# Fitting a helical minibinder to a 2OG-Fe(II) oxygenase

How can a helix grip a surface where oily side chains alternate with charges and exposed backbone? It has to cover the nonpolar patches without leaving polar groups cut off from both water and bonding partners. That is the problem posed by this site on a 2OG-Fe(II) oxygenase from Betaproteobacteria.

Target sequence: MLKFEMIGIGVYVVRDFLSGEECEAQIAQAEALGFESAGIERGGEGVVDLRVRNNDRAIVQEDELAANLWKRVGPVLPERMMGRRLVGLNPRLRYYRYVPGQRFRWHADGPVSNSHGHRSILTFMIYLNDGYQGGGTRFRWTEVVPERGMALVFDHDQSHEGAEVISGTKYVLRSDVMSEGADD

Starting minibinder, 64 residues: SEKEILFDINYLMAKIFKKLAEIIEENKDDPDSEEAKEAKKEIKILFKQFPVLKPMMDEVMKQQ

Folding the sequences together gives this model.
Amino acid sequence: MLKFEMIGIGVYVVRDFLSGEECEAQIAQAEALGFESAGIERGGEGVVDLRVRNNDRAIVQEDELAANLWKRVGPVLPERMMGRRLVGLNPRLRYYRYVPGQRFRWHADGPVSNSHGHRSILTFMIYLNDGYQGGGTRFRWTEVVPERGMALVFDHDQSHEGAEVISGTKYVLRSDVMSEGADD
Amino acid sequence: SEKEILFDINYLMAKIFKKLAEIIEENKDDPDSEEAKEAKKEIKILFKQFPVLKPMMDEVMKQQ
């Protein structure tokens, strides 16, 4: 049974969330979609600020995968946070790939909403590989060391950065934990 | 539940840290201002209190 571990204020990990085989399949899927470099991205909602992010990204709508990942992570999370029921993962999945020299400097993730009135409350990430130098996820007072198949969950407004990859290639999958209000 | 309380407390603490960090950044040209010094002090106090949540976290982890 999967369990969370709190490694900092509002920063949680779930070890062995995906198997190595599942991680390899996710990397292969992401590469098949085709990563776009930050300098030539065409699928975003605006111009990428290269001073902040210079890694590569692939975006895909995957309702079934998001639902399956939710079946796995949902029991680990509370039923409610701040009075809002946690209801699923954002099916708009983002894959990031970092090659040496690439990083995602300090930023906070903005909340997202959908047409059903759901609002995101936690960032959900999975490290799809490890063994590279650098590439940790830094928060103000802690750093998460990447571990293949480990999920990282944190409060949406927390500032963080993807540290520069020094050698090797880093792959992550990112989504959001969605919530709904009792008064919605 | 104790898990819901733990996540709510951490959510609120993360909001407090964000506000304090913003105060420090807004005073980066005068890091010795009373506002910046107080924000740094409050952050240290909150980190010192982090271990106080450990018994609650351990109990939630046992129920998983």

All structures and binding outcomes here are computed, not measured. Each round makes one mutation in the incumbent, the best design so far.

## Round 1: Y11N

Is Y11N, in the binder's first helix, worth making?

Result: Probably, yes; a gain in binding is predicted. Binder Tyr11 lies against the target's Met81, Met82, Ile121 and Asp155. Asparagine keeps Met81 and hydrogen-bonds to target Tyr12. The pose shifts, bringing binder Asn10 against target Met6, Gly8 and Ile9. Removing the bulky ring may let the helix settle better. Y11N is carried forward.

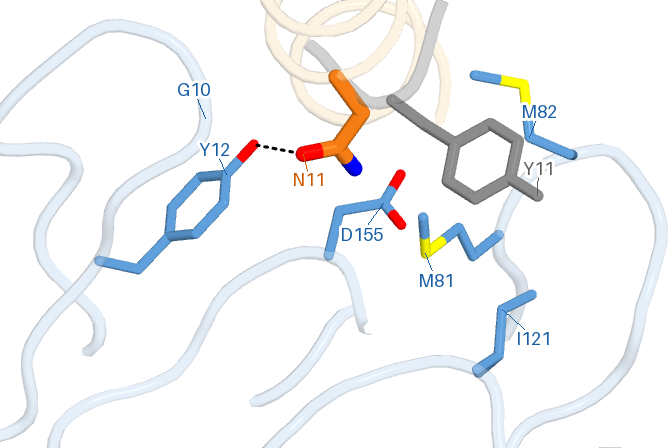
Y11N, with the old side chain gray, the new one orange, and target residues including Tyr12, Met81 and Asp155 blue. Only one of the repeated predictions is pictured each time, with dashes for its possible hydrogen bonds; the text counts only contacts that most of the models share.

## Round 2: F17K

Does F17K, in the first helix, strengthen the binder's hold?

Result: No, predicted binding gets much weaker. Binder Phe17 rests against target Arg140 and Trp141, whereas the lysine variant cannot be placed reliably. Losing an aromatic partner for the tryptophan and putting a positive charge near the arginine are both plausible costs. Phe17 stays.

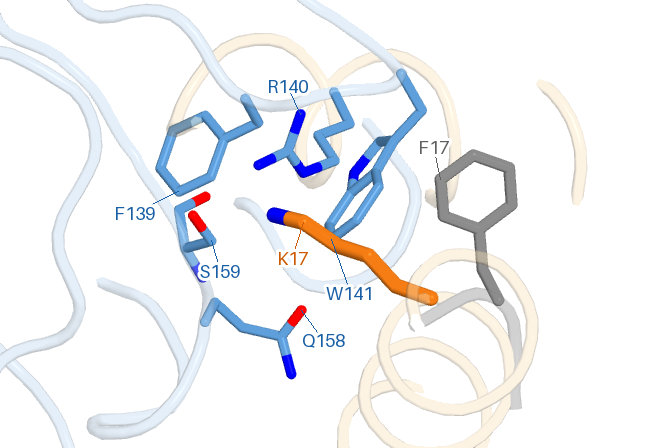
F17K overlaid on the incumbent's pose, near target Arg140 and Trp141.

## Round 3: A21G

Following A21G, farther along that helix, how does the binder compare with the incumbent?

Result: It is predicted to bind comparably. Neither alanine nor glycine makes lasting contact with the target, which probably explains the indifference. Ala21 stays.

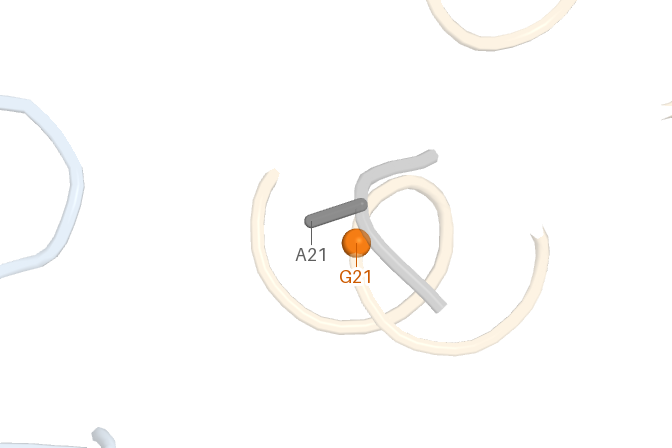
A21G, with no target residue near enough to draw.

## Round 4: A14V

Is A14V, in the first helix, a worthwhile change?

Result: Probably; binding is predicted to improve. Binder Ala14 touches only target Ile9, while valine also reaches Asp155, Asp157 and Gln158. Its two extra carbons seem to fill a gap between target loops, although neighbouring contacts rearrange too. The incumbent becomes Y11N+A14V.

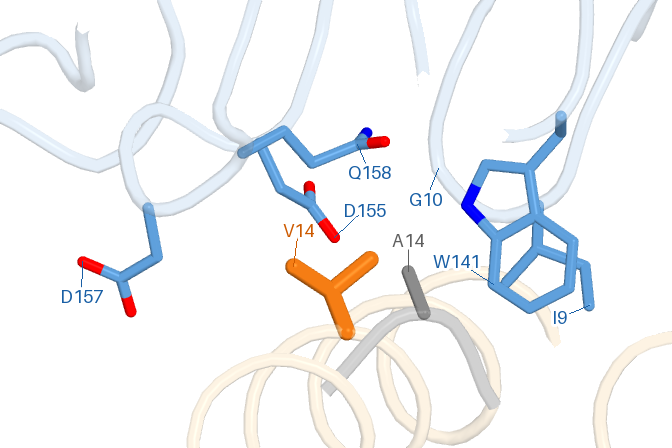
A14V among target Ile9, Asp155, Asp157 and Gln158.

## Round 5: F7Y

Does F7Y, early in the first helix, tighten the binder's grip?

Result: No, modelled binding weakens sharply. Binder Phe7 sits in a largely nonpolar pocket formed by target Phe4, Tyr12, Leu77, Pro78 and Met81. No dependable pose emerges with tyrosine, whose hydroxyl may have to shed water without finding a good partner. The mutation is dropped.

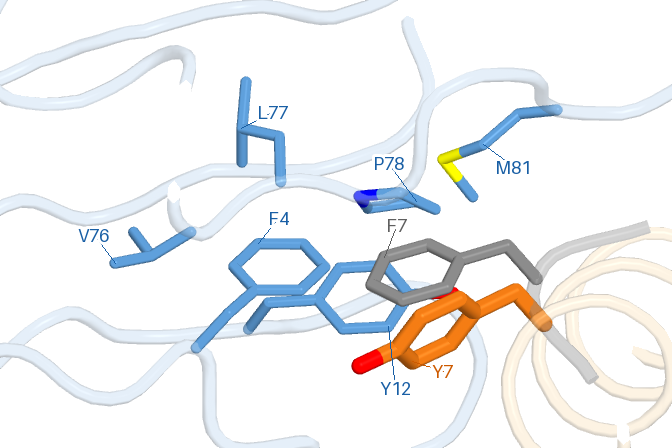
F7Y among target Phe4, Tyr12, Leu77, Pro78 and Met81.

## Round 6: N11K

After N11K, how does binding compare with the incumbent's?

Result: It is predicted to be about the same. Binder Asn11 now touches target Met81, Met82 and Asp155, with a backbone hydrogen bond to the last. Lysine touches all three, adds target Ile121 and forms a salt bridge with Asp155. However, binder Lys15 loses its bridge to target Asp157, so the changes may cancel. Asn11 stays.

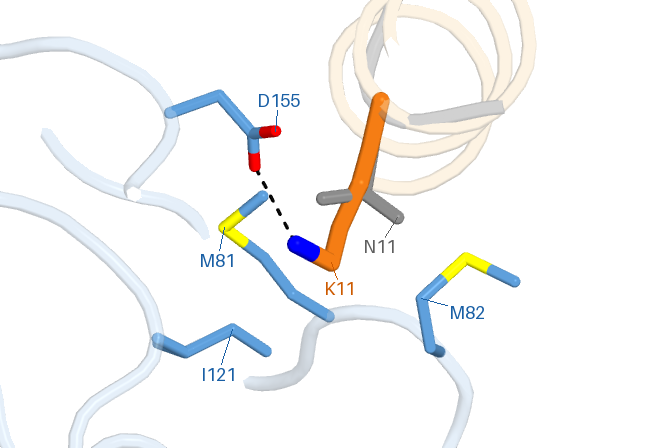
N11K beside target Met81, Met82, Ile121 and Asp155.

## Round 7: D8Q

Would D8Q, in the first helix, pay off?

Result: Probably not; binding is predicted to fall steeply. Binder Asp8 contacts target Met81 and Met82 and hydrogen-bonds to the Met82 backbone. The glutamine variant's placement is uncertain. A short carboxylate may meet that backbone in a way that a longer, neutral amide cannot. Asp8 stays.

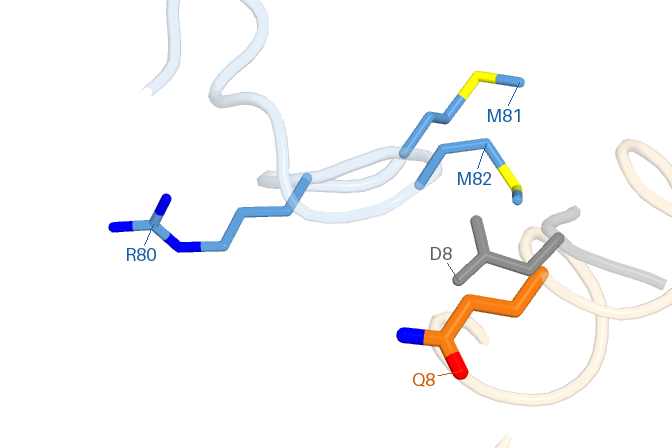
D8Q overlaid on the incumbent's pose, beside target Arg80, Met81 and Met82.

## Round 8: M57F

Does M57F, in the second helix, strengthen binding?

Result: No, computed binding is far weaker. Binder Met57 nestles against target Phe4 and Met6. Phenylalanine makes no consistent target contact, and the pose shifts, altering first-helix contacts as well. The rigid ring perhaps cannot follow a contour that flexible methionine can. Met57 stays.

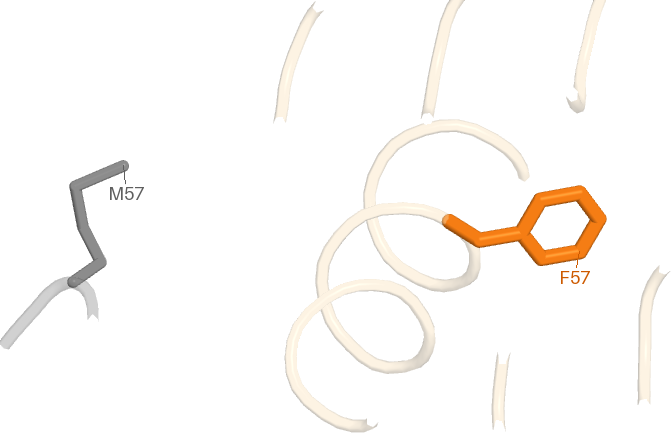
M57F with the old binder overlaid on the new pose and no target residue near enough to draw.

## Round 9: E4K

With E4K, near the start of the first helix, how does the binder compare with the incumbent?

Result: It is predicted to bind far worse. Binder Glu4 touches target Pro78 and hydrogen-bonds to the Arg80 backbone, despite the like charge of target Glu79 nearby. Lysine would remove that repulsion, yet yields no trustworthy pose. The backbone bond may matter more, and lysine's charged amine cannot accept a hydrogen bond. Glu4 stays.

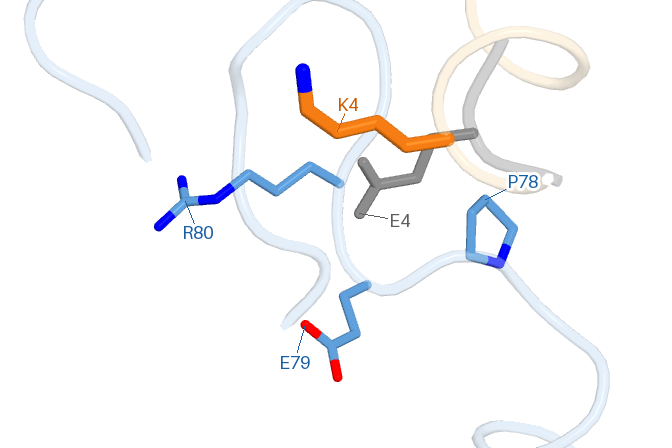
E4K overlaid on the incumbent's pose, beside target Pro78, Glu79 and Arg80.

## Round 10: K54L

Is K54L, in the second helix, worth adopting?

Result: Probably not; a large loss of binding is predicted. Binder Lys54 forms a salt bridge with target Glu5 and a hydrogen bond to the Met6 backbone. Leucine touches Met6 but can make neither polar interaction, and nonpolar contact appears to be a poor substitute. Lys54 stays.

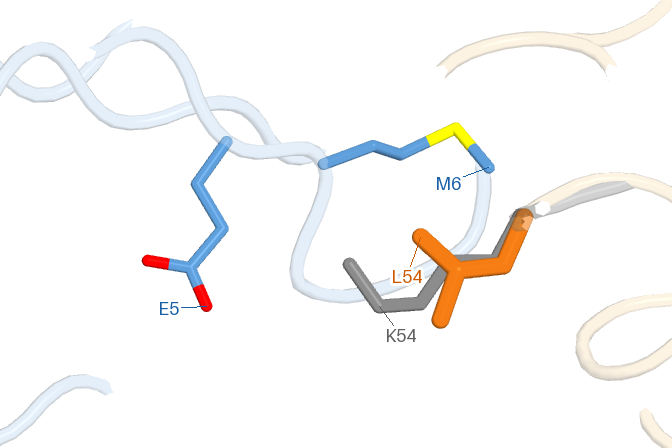
K54L beside target Glu5 and Met6.

## Round 11: N10S

Does N10S, in the first helix, give a firmer hold?

Result: No, the predicted hold is much weaker. Binder Asn10 fits against target Met6, Gly10 and Tyr12 and hydrogen-bonds to the Gly10 backbone. Serine keeps that bond and adds one to Tyr12, but loses the packing. Binder Lys3 also loses its bonds to the backbone of target Pro75 and Leu77. Filling the space seems to matter alongside hydrogen bonding. Asn10 stays.

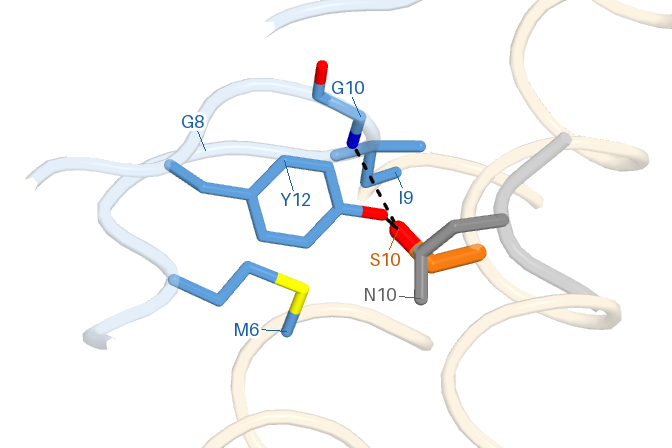
N10S near target Met6, Gly10 and Tyr12.

## Round 12: F7W

Following F7W, how does the binder fare against the incumbent?

Result: It is expected to bind far worse. Tryptophan retains the pocket contacts of binder Phe7 and adds target Leu122 and Val153, while binder Val14 loses touch with target Asp157. These contacts do not explain so large a drop. Taken with F7Y, it suggests a pocket intolerant of extra bulk or polarity. Phe7 stays.

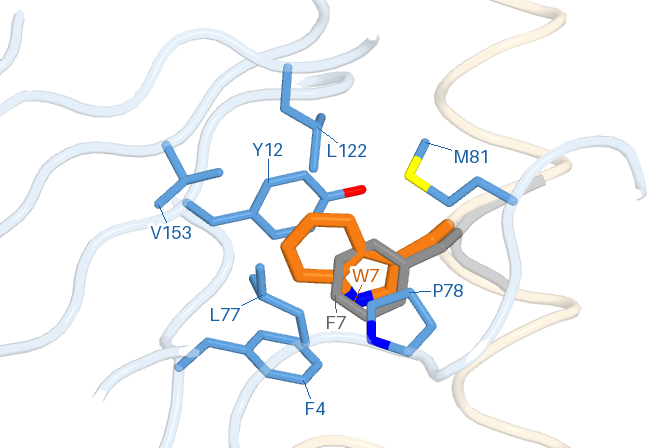
F7W among target Phe4, Tyr12, Met81, Leu122 and Val153.

## Round 13: L53V

Is L53V, in the second helix, worth it?

Result: Not for binding; little change is expected. Binder Leu53 only grazes target Met6, and valine makes fuller contact with it. The position may be too peripheral for that to count. Leu53 stays.

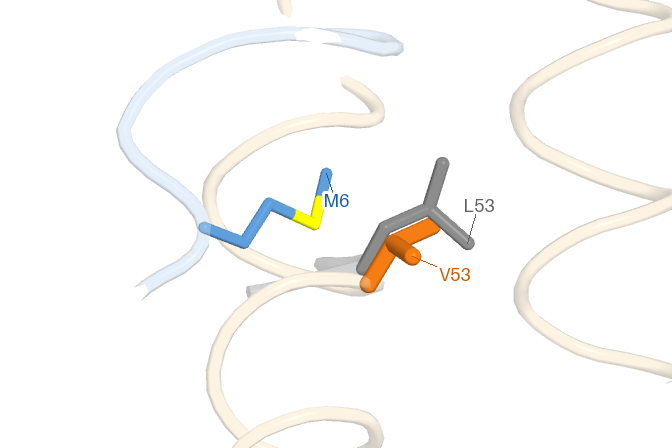
L53V beside target Met6.

## Round 14: V14H

Does V14H strengthen the binder's hold on the target?

Result: No, predicted binding gets weaker. Like binder Val14, histidine touches target Asp155, Asp157 and Gln158, but it loses Ile9. The salt bridge from binder Lys15 to target Asp157 also disappears. A larger, polar ring seems less suited to this gap. Val14 stays.

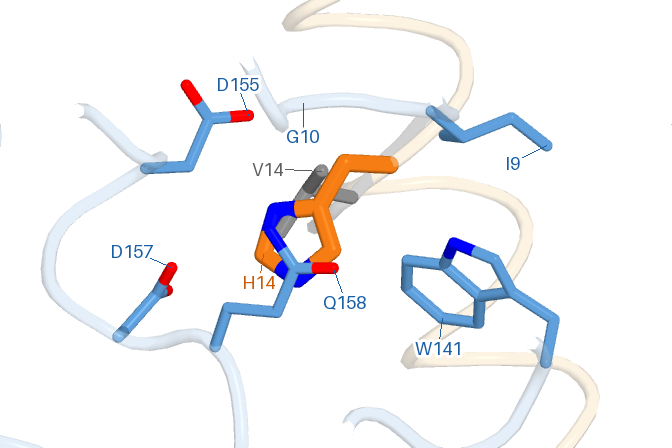
V14H near target Ile9, Asp155, Asp157 and Gln158.

## Round 15: E4D

After E4D, how does the binder compare with the incumbent?

Result: Comparable binding is predicted. Like binder Glu4, aspartate touches target Pro78 and bonds to the Arg80 backbone. It adds a bond to the target's Glu79 backbone, while binder Lys3 and Phe7 lose some contacts. Together with E4K, this suggests that the carboxylate matters more than its reach. Glu4 stays.

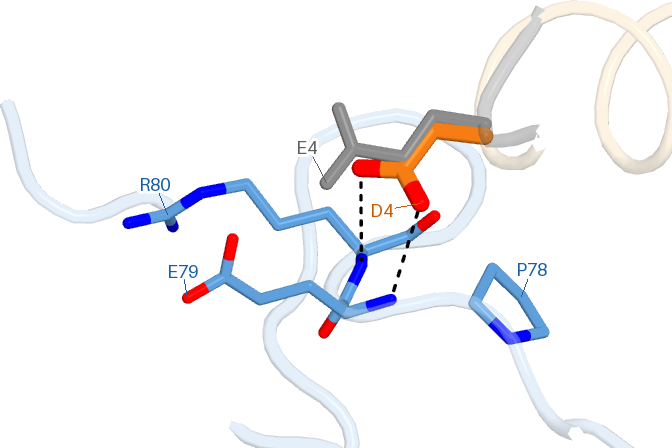
E4D beside target Pro78, Glu79 and Arg80.

## What this target wants

The best design is Y11N+A14V, predicted to bind far better than the start, with a confidently modelled interface.

Final sequence: SEKEILFDINNLMVKIFKKLAEIIEENKDDPDSEEAKEAKKEIKILFKQFPVLKPMMDEVMKQQ

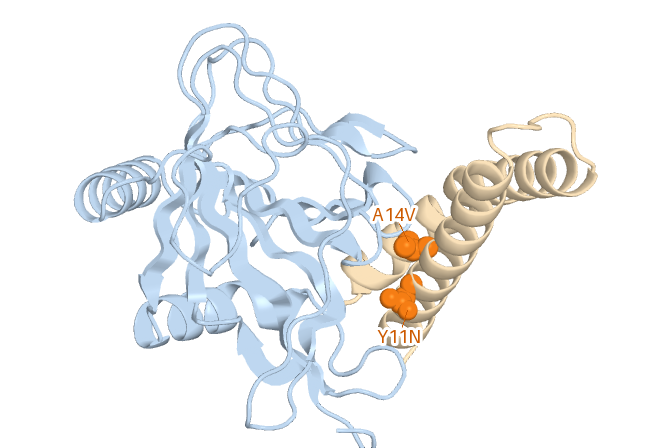
The final complex, with the target pale blue, the binder pale orange and the Y11N+A14V side chains as orange spheres.

The binder's first helix carries most of the interface. The predictions favor phenylalanine at position 7 for the nonpolar pocket, phenylalanine at 17 against target Trp141, and compact valine at 14 between the loops. Position 11 does better with a slender polar side chain, asparagine or lysine, than with tyrosine. For the target's exposed backbone, they favor either carboxylate at binder position 4, aspartate at 8 and asparagine at 10. On the second helix, they favor lysine at 54 opposite target Glu5 and flexible methionine at 57.

Binder positions 21 and 53 tolerate the small changes tried. The predictions argue against larger or more polar rings at 7, rings at 14 or 57, positive charge at 4 or 17, a shorter side chain at 10, and removing the charged groups that meet the target's backbone at 8 and 54.